Engineer: The target is a phosphate ABC transporter substrate-binding protein from Gammaproteobacteria.

Target sequence: MKLSIKLLSTLALFASVSFAYAGPVVVAGSGSPIGSAGAADVVKVFLGKKKDLGGVSVVPVDQSEGNPARTEFYTNVVNKSEAQLKSYWSRLIFTGKGQAPQDVGGDADVKAMVASNPNLVGYIDESAVDGSVKVIFKP

Starting minibinder: MKEKFFKFLDEVYEVAADPKLSKEEKEKIVREKAKIFEPYLSKKNFDDLVAIVLGDGQEAIKKNGPKFQKILKELLRNEQ

Predicted starting complex, target first:
């Protein structure tokens, strides 16, 4: 009897953890003039096809390759694998038509960058959102 | 030539991303697919092309932008 109660408590704890992955959201600094944006405009900004959101000049930043937030953002929002992304940016770089967003690290690095720079946008795991940033797009 | 080169990039980035291939297998396949460009490139630019494609991440592509542009210019100049 006593052993089964402890086992059930452990199972409930593991079940709670499985809902912690909310997926990536696009953020700007809390004080930024950048407002809410739709998926199409977000995609265009991160692919270098658009330089503004709602008339406000924006510069996208990226997380490092291999970070879960990056993989989920590009797979689920932009619909490009890493191989497709490399091919896309290589075409633009080879023809002098663009540059990929700057790699700034992970969730904490994106938060620090966008909080300090009102024209930057980035993506982070939703669980990493705090008062330093505001969500401008949620998938 | 441009079309052939961009098609080559599409193919080799899929090879570079394939988790079933060893690093040595990836290089062999990339070098084989790149052979059609070898007559139009210096040895250095050919080796640079292979190294850049096999390099880690988007940072390698970003840092090597001028080399990519140089390679494409050499291919176009020499293709006749």
């Amino acid at each position: 009897m006593k052993l089964s109660i402890k086992l059930l408590s452990t199972l409930a704890l593991f079940a709670s953890v499985s809902f912690a992955y909310a997926g990536p959201v696009v953020v700007a600094g809390s004080g930024s003039p950048i407002g809410s944006a739709g998926a199409a405009d977000v995609v265009k900004v991160f692919l270098g096809k658009k330089k503004d959101l709602g008339g406000v000049s924006v510069v996208p930043v990226d997380q490092s390759e291999g970070n879960p937030a990056r993989t989920e953002f590009y797979t689920n929002v932009v619909n490009k694998s890493e191989a497709q992304l490399k091919s896309y940016w290589s075409r633009l770089i080879f023809t002098g038509k663009g540059q990929a967003p700057q790699d700034v690290g992970g969730d904490a690095d994106v938060k620090a960058m966008v909080a300090s720079n009102p024209n930057l946008v980035g993506y982070i795991d939703e669980s990493a959102v705090d008062g330093s940033v505001k969500v401008i797009f949620k998938p | 030539m441009k079309e052939k080169f961009f098609k080559f990039l599409d193919e080799v980035y899929e090879v570079a991303a394939d988790p079933k291939l060893s690093k040595e297998e990836k290089e062999k396949i990339v070098r084989e697919k790149a052979k059609i460009f070898e007559p139009y490139l210096s040895k250095k630019n050919f080796d640079d092309l292979v190294a850049i494609v096999l390099g880690d991440g988007q940072e390698a592509i970003k840092k090597n932008g001028p080399k990519f542009q140089k390679i494409l210019k050499e291919l176009l100049r020499n293709e006749q």

All structures and binding changes here are computed predictions, not measurements.

Take the claim that mutating the binder's tyrosine 13 to glutamine improves predicted binding. Agree or disagree?

Analyst: Disagree; it is predicted to bind worse. Tyr13, on the binder's first helix, rests against the target's Ala83, Lys86 and Ser87 and hydrogen-bonds to Ser90. Glutamine probably cannot replace the ring's broad surface, though this candidate has no reliable modelled pose.

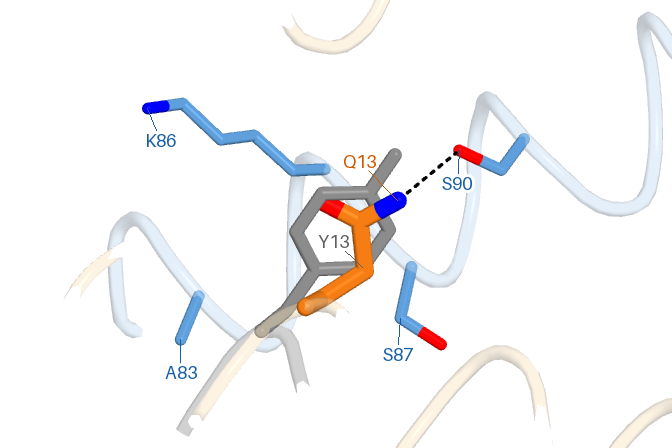
Tyrosine 13 to glutamine, with the old side chain gray, the new one orange, and target Ala83, Lys86, Ser87 and Ser90 blue. In every panel, a dashed line is a polar contact in that particular model; the discussion ignores those that don't recur across predictions.

Engineer: Is predicted binding preserved, improved or reduced following aspartate 10 to asparagine with glycine 57 to tyrosine?

Analyst: Reduced. Asp10, on helix 1, hydrogen-bonds to target Ser87 and forms a salt bridge with Arg91, which neutral asparagine cannot do. Gly57, in a binder loop, only grazes target Glu65 and Lys86. The new arrangement is uncertain, and either mutation could be responsible.

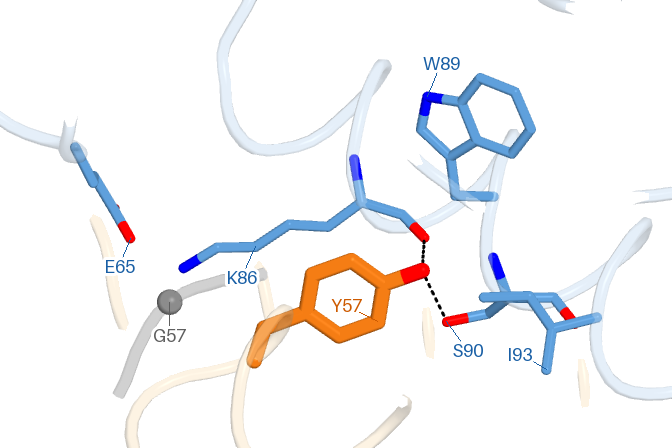
Glycine 57 to tyrosine, with target Glu65, Lys86 and Trp89.

Engineer: Is modelled binding lower or higher after phenylalanine 5 to serine plus aspartate 10 to glutamate?

Analyst: Lower. Phe5, on helix 1, lies against target Phe94, and serine offers little nonpolar surface. Glutamate keeps the charge facing target Arg91 but changes its reach. With no dependable structure and both mutations together, their effects cannot be separated.

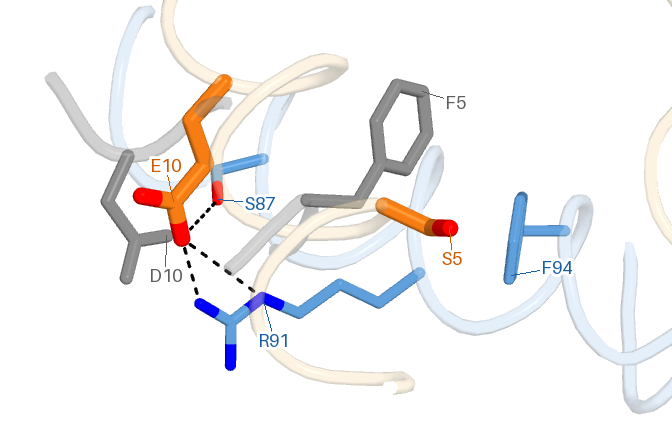
Aspartate 10 to glutamate and phenylalanine 5 to serine, with target Ser87, Arg91 and Phe94.

Engineer: How would binding shift with phenylalanine 6 to aspartate and glutamine 58 to valine?

Analyst: It is expected to weaken. Phe6, on helix 1, contacts target Arg91 and Phe94. Gln58, on helix 4, hydrogen-bonds to target Arg70 and touches Trp89 and Ala100. The candidate cannot be placed reliably, but aspartate lacks the ring and valine lacks the hydrogen-bonding amide, so both may contribute.

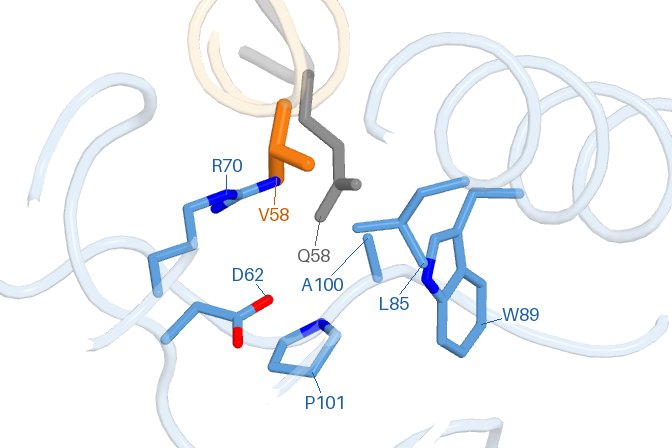
Glutamine 58 to valine, with target Asp62, Arg70, Trp89 and Ala100.

Engineer: How does tyrosine 13 to phenylalanine stack up against the working design?

Analyst: Roughly level in predicted binding, so the starting design stays. The ring still covers target Ala83, Lys86 and Ser87. The hydrogen bond to Ser90 goes, while binder Gln58 gains a backbone hydrogen bond to target Glu65. This suggests the ring matters more than its hydroxyl.

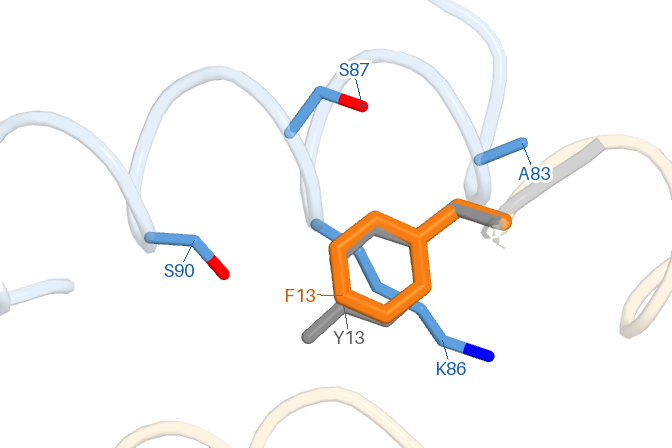
Tyrosine 13 to phenylalanine, with target Ala83, Lys86, Ser87 and Ser90.

Engineer: Suppose the claim is that phenylalanine 6 to glutamine gives a better predicted binder. Do you agree?

Analyst: No; predicted binding is worse. No trustworthy pose emerges, but this time position 6 changes alone. A flexible, polar amide is probably a poor substitute for the flat ring against target Arg91 and Phe94.

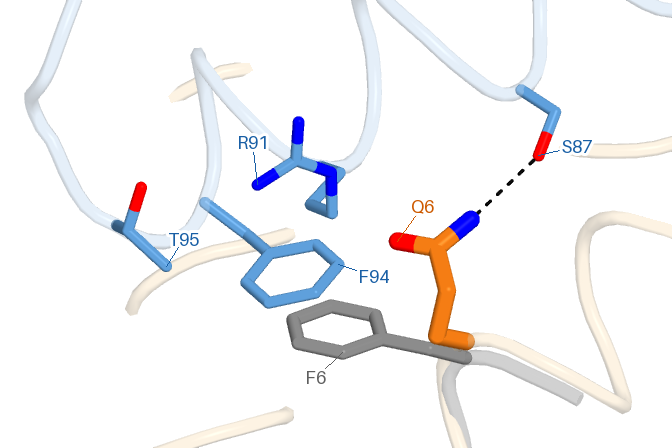
Phenylalanine 6 to glutamine, with target Arg91, Phe94 and Thr95.

Engineer: Does lysine 62 to arginine preserve, improve or reduce computed binding?

Analyst: It improves it, and this becomes the working design. Lys62, on helix 4, only brushes target Ile93 and the loop from Ala100 to Asp103. Arginine settles against Ala100 and Gln102 and hydrogen-bonds to the Ala100 backbone, plausibly because its broad guanidinium group suits an exposed loop. A like-charge approach between binder Glu59 and target Asp103 also disappears.

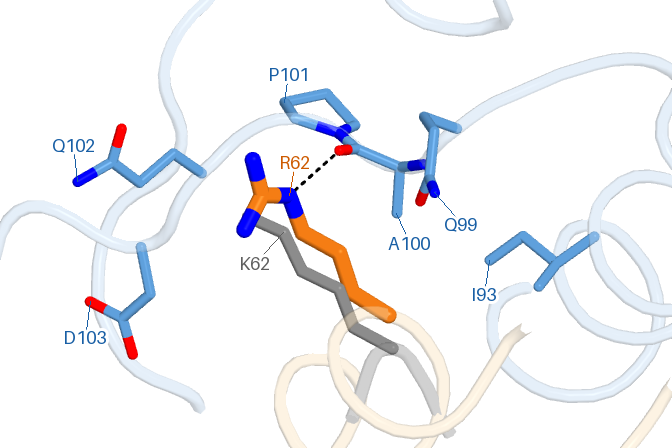
Lysine 62 to arginine, with target Ala100, Gln102 and Asp103.

Engineer: After glycine 57 to tryptophan, is predicted binding lower or higher?

Analyst: Neither; it is essentially the same, and glycine stays. Tryptophan reaches target Lys86, while binder Gln58 and Ile61 pick up target Asp103 and Ile93, respectively. However, Gln58 loses its hydrogen bond to target Asp62 and its contact with Trp89 and Ala100. The gains and losses may cancel.

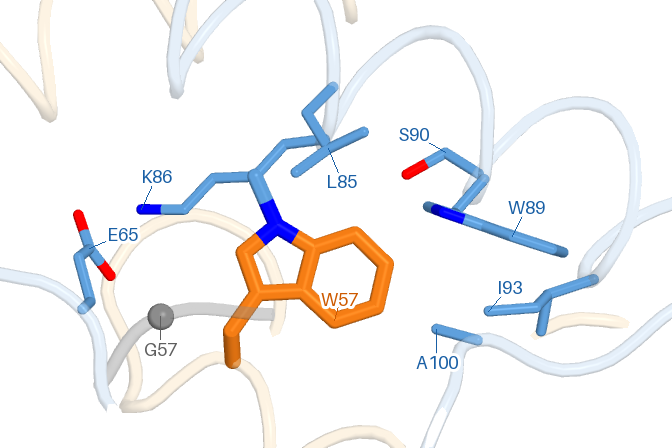
Glycine 57 to tryptophan, with target Lys86, Trp89, Ile93 and Ala100.

Engineer: What shift is expected from phenylalanine 5 to leucine together with isoleucine 61 to leucine?

Analyst: Binding is expected to strengthen, and both are carried forward. Leu5 still meets target Phe94, while Leu61, on helix 4, keeps target Lys86 but leaves Ser90. Binder Gln58 gains a hydrogen bond to the target's Pro101 backbone, and binder Arg62 and Phe68 reach target Gln99 and Ile93. Binder Phe6 and Gln58 lose target Phe94 and Trp89. The interface may seat better overall, but neither leucine can be credited alone.

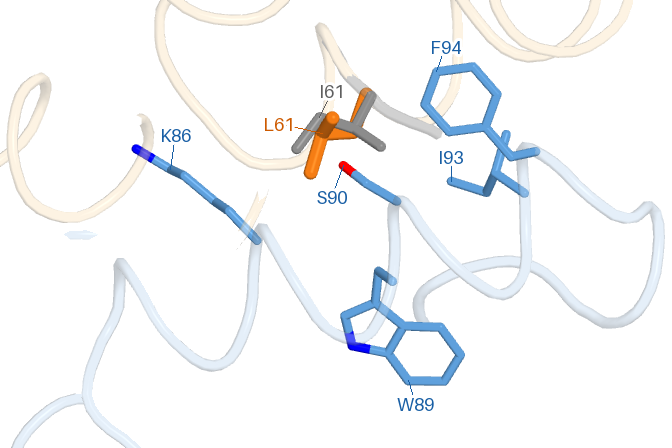
Isoleucine 61 to leucine, with target Lys86, Ser90 and Ile93.

Engineer: Where does phenylalanine 6 to tryptophan with leucine 61 to arginine stand against the working design?

Analyst: Far behind in predicted binding, with no reliable pose. Tryptophan adds bulk where Phe6 meets target Arg91, and arginine puts a positive charge where Leu61 meets target Lys86. Crowding, repulsion or both could be at work.

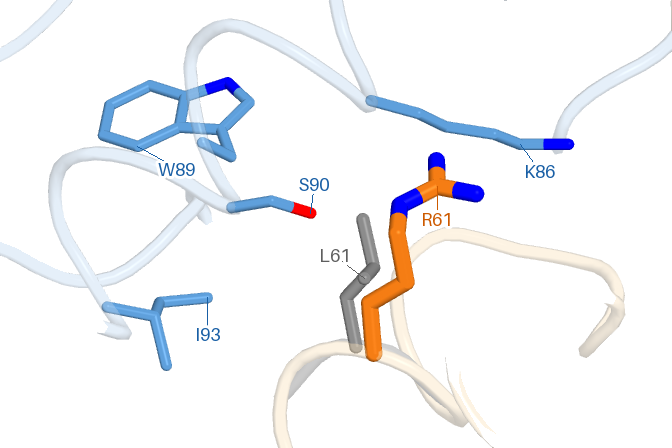
Leucine 61 to arginine, laid onto the earlier design's pose, with target Lys86, Trp89 and Ile93.

Engineer: Here the claim is that phenylalanine 6 to arginine improves modelled binding. Agree or disagree?

Analyst: Disagree; it is modelled as far worse. Arginine still lies against target Arg91, binder Leu61 gains target Ser90, and binder Gln58 loses its hydrogen bond to target Pro101. Those changes hardly explain so large a drop. Losing the ring probably hurts, as with glutamine, and a positive charge beside Arg91 may add to the cost.

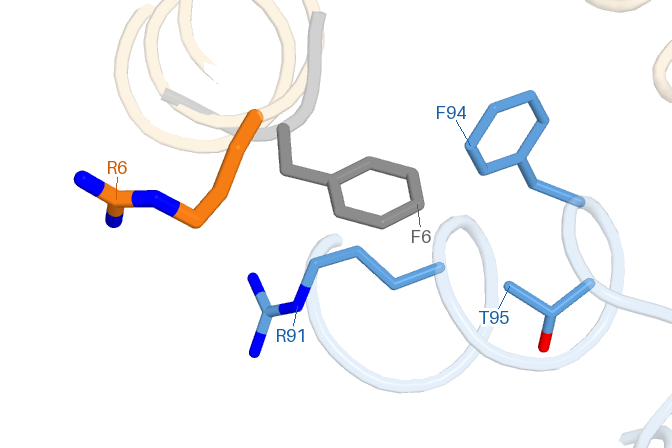
Phenylalanine 6 to arginine, with target Arg91, Phe94 and Thr95.

Engineer: With phenylalanine 6 to tryptophan and aspartate 10 to leucine, is predicted binding preserved, improved or reduced?

Analyst: Greatly reduced, and the candidate's placement is uncertain. Leucine can make neither the salt bridge to target Arg91 nor the side-chain hydrogen bond to Ser87. Tryptophan may also fit poorly against Arg91, but its effect is again not isolated.

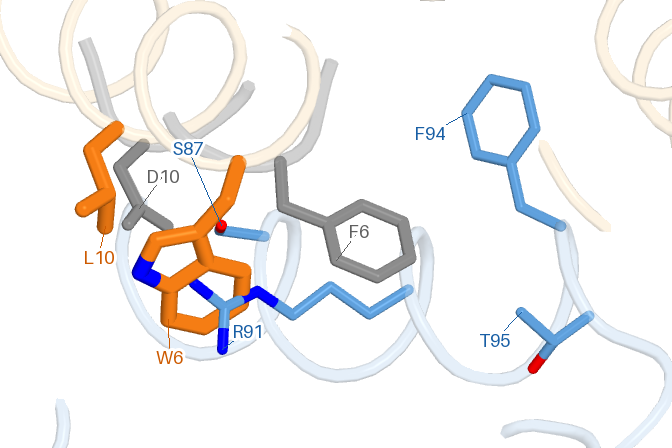
Phenylalanine 6 to tryptophan and aspartate 10 to leucine, laid onto the earlier design's pose, with target Ser87, Arg91 and Phe94.

Engineer: Does tyrosine 13 to tryptophan leave computed binding lower or higher?

Analyst: Neither; it is about equal, so tyrosine stays. Tryptophan keeps target Ala83, Lys86, Ser87 and Ser90 and adds a hydrogen bond to the Lys86 backbone. Elsewhere, packing is reshuffled, hydrogen bonds to target Ala100 and Pro101 go, and binder Glu59 again approaches target Asp103. Position 13 seems to accept different aromatic rings.

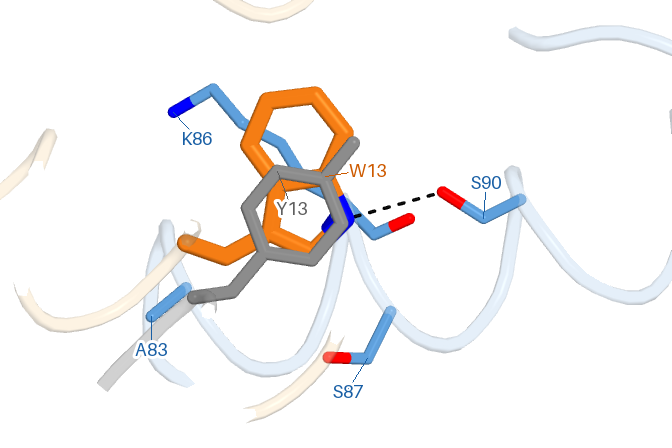
Tyrosine 13 to tryptophan, with target Ala83, Lys86, Ser87 and Ser90.

Engineer: How would binding move if the binder took on phenylalanine 68 to methionine?

Analyst: It is predicted to strengthen greatly, and the mutation is kept. From helix 4, methionine touches target Ser90, Ile93 and Phe94, just as phenylalanine does, but binder Phe6 and Leu72 now reach target Thr95. A flexible nonpolar chain may let the helices settle around this patch better than a rigid ring.

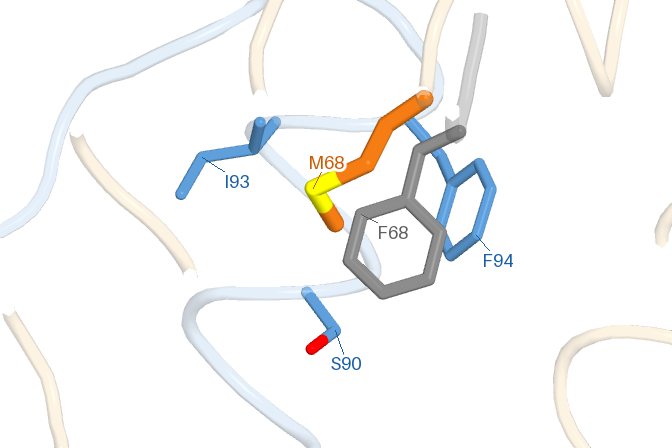
Phenylalanine 68 to methionine, with target Ser90, Ile93 and Phe94.

Engineer: How does leucine 5 to proline with leucine 9 to arginine compare with the working design?

Analyst: Its predicted binding falls far behind. Both helix 1 leucines contact target Phe94, and Leu9 also meets target Ser90. There is no dependable new structure, but proline can disrupt a helix and arginine would bring charge into a largely nonpolar contact.

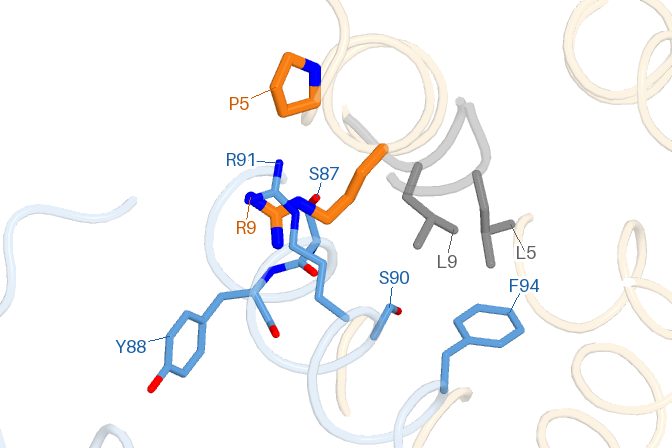
Leucine 9 to arginine and leucine 5 to proline, laid onto the earlier design's pose, with target Ser90, Arg91 and Phe94.

Engineer: Would you agree that glutamine 58 to methionine with isoleucine 71 to tryptophan makes a better predicted binder?

Analyst: No; the prediction is far worse. Methionine lies against target Leu85, Lys86, Trp89 and Ala100 but gives up hydrogen bonds to Asp62, Arg70 and the Pro101 backbone. Binder Glu59 also loses hold of target Asp103. Position 71, on helix 4, touches target Phe94 either way. The lost polar network is a plausible cause, though tryptophan's bulk may contribute.

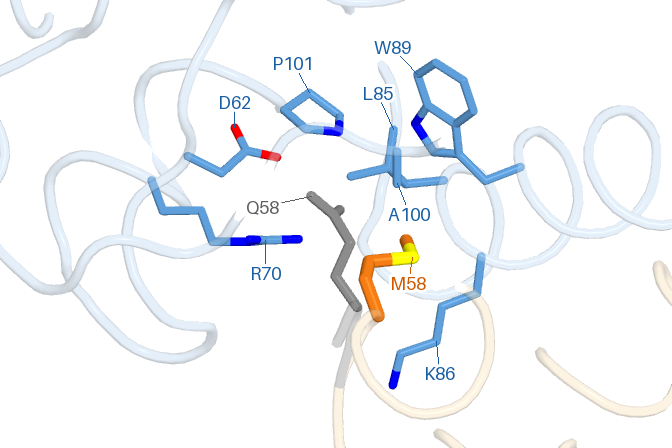
Glutamine 58 to methionine, with target Asp62, Arg70, Trp89 and Pro101.

Engineer: Is modelled binding preserved, improved or reduced by valine 12 to alanine plus alanine 17 to leucine?

Analyst: Improved, and both helix 1 mutations join the working design. Ala17 scarcely reaches target Ala83, whereas leucine spans Glu82, Ala83 and Lys86. Binder Asp10 and Gln58 gain backbone hydrogen bonds, and Leu61 moves from target Lys86 to Ile93. Position 12 has no consistent target contact before or after, but an indirect contribution cannot be excluded.

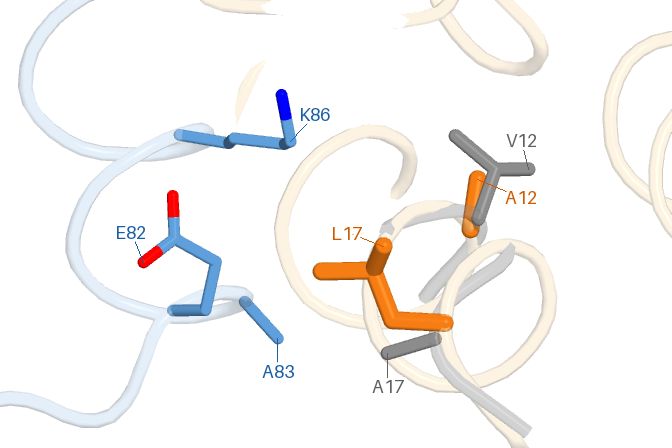
Alanine 17 to leucine and valine 12 to alanine, with target Glu82, Ala83 and Lys86.

Engineer: Is predicted binding lower or higher after methionine 68 to phenylalanine?

Analyst: Lower, so methionine stays. The ring again meets target Ser90, Ile93 and Phe94, but binder Leu9 loses target Ser90. This reversal supports the idea that methionine leaves its neighbours room to fit.

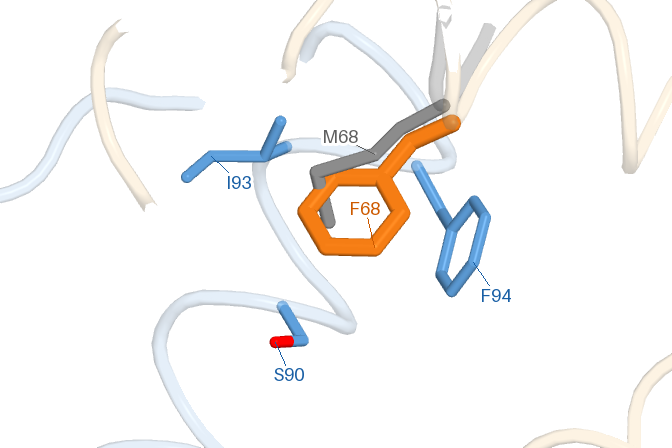
Methionine 68 to phenylalanine, with target Ser90, Ile93 and Phe94.

Engineer: How would glutamate 14 to arginine shift binding?

Analyst: It is not expected to shift, and glutamate stays. Glu14, on helix 1, leans on target Ala83, which arginine only skims. Tolerating a reversed charge suggests that this position contributes little.

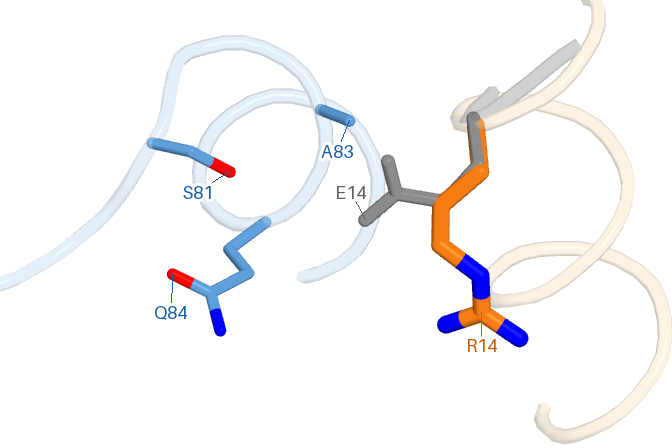
Glutamate 14 to arginine, with target Ser81, Ala83 and Gln84.

Engineer: Which design comes out best overall?

Analyst: The one carrying Leu5, Ala12, Leu17, Leu61, Arg62 and Met68. It is predicted to bind far better than the start, with a confidently modelled interface.

Its sequence: MKEKLFKFLDEAYEVALDPKLSKEEKEKIVREKAKIFEPYLSKKNFDDLVAIVLGDGQEALRKNGPKMQKILKELLRNEQ

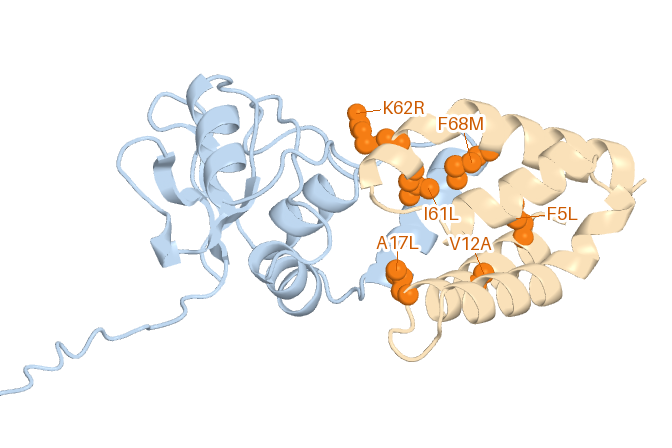
The final complex, with the target pale blue, the binder pale orange and side chains that differ from the start as orange spheres.

Engineer: What does this target want from a binder?

Analyst: The predictions favor nonpolar side chains around target Ile93, Phe94 and Thr95, supplied by binder Leu5, Phe6, Leu9, Leu61, Met68, Ile71 and Leu72. Methionine over phenylalanine at 68 is the clearest gain. Along helix 1, they favor phenylalanine at 6 against target Arg91 and an aromatic ring at 13. Aspartate at 10, pairing with that arginine, and leucine at 17, covering target Ala83, also look useful, though both rest on paired mutations.

Toward the target's loops, the predictions favor hydrogen-bonding side chains: arginine at binder position 62 and probably glutamine at 58. They argue against glutamine at 6 or 13 and, strongly, arginine at 6. With less certainty about the individual cause, they also discourage replacing Asp10 or Gln58, putting serine or proline at 5, and introducing arginine at 9 or 61.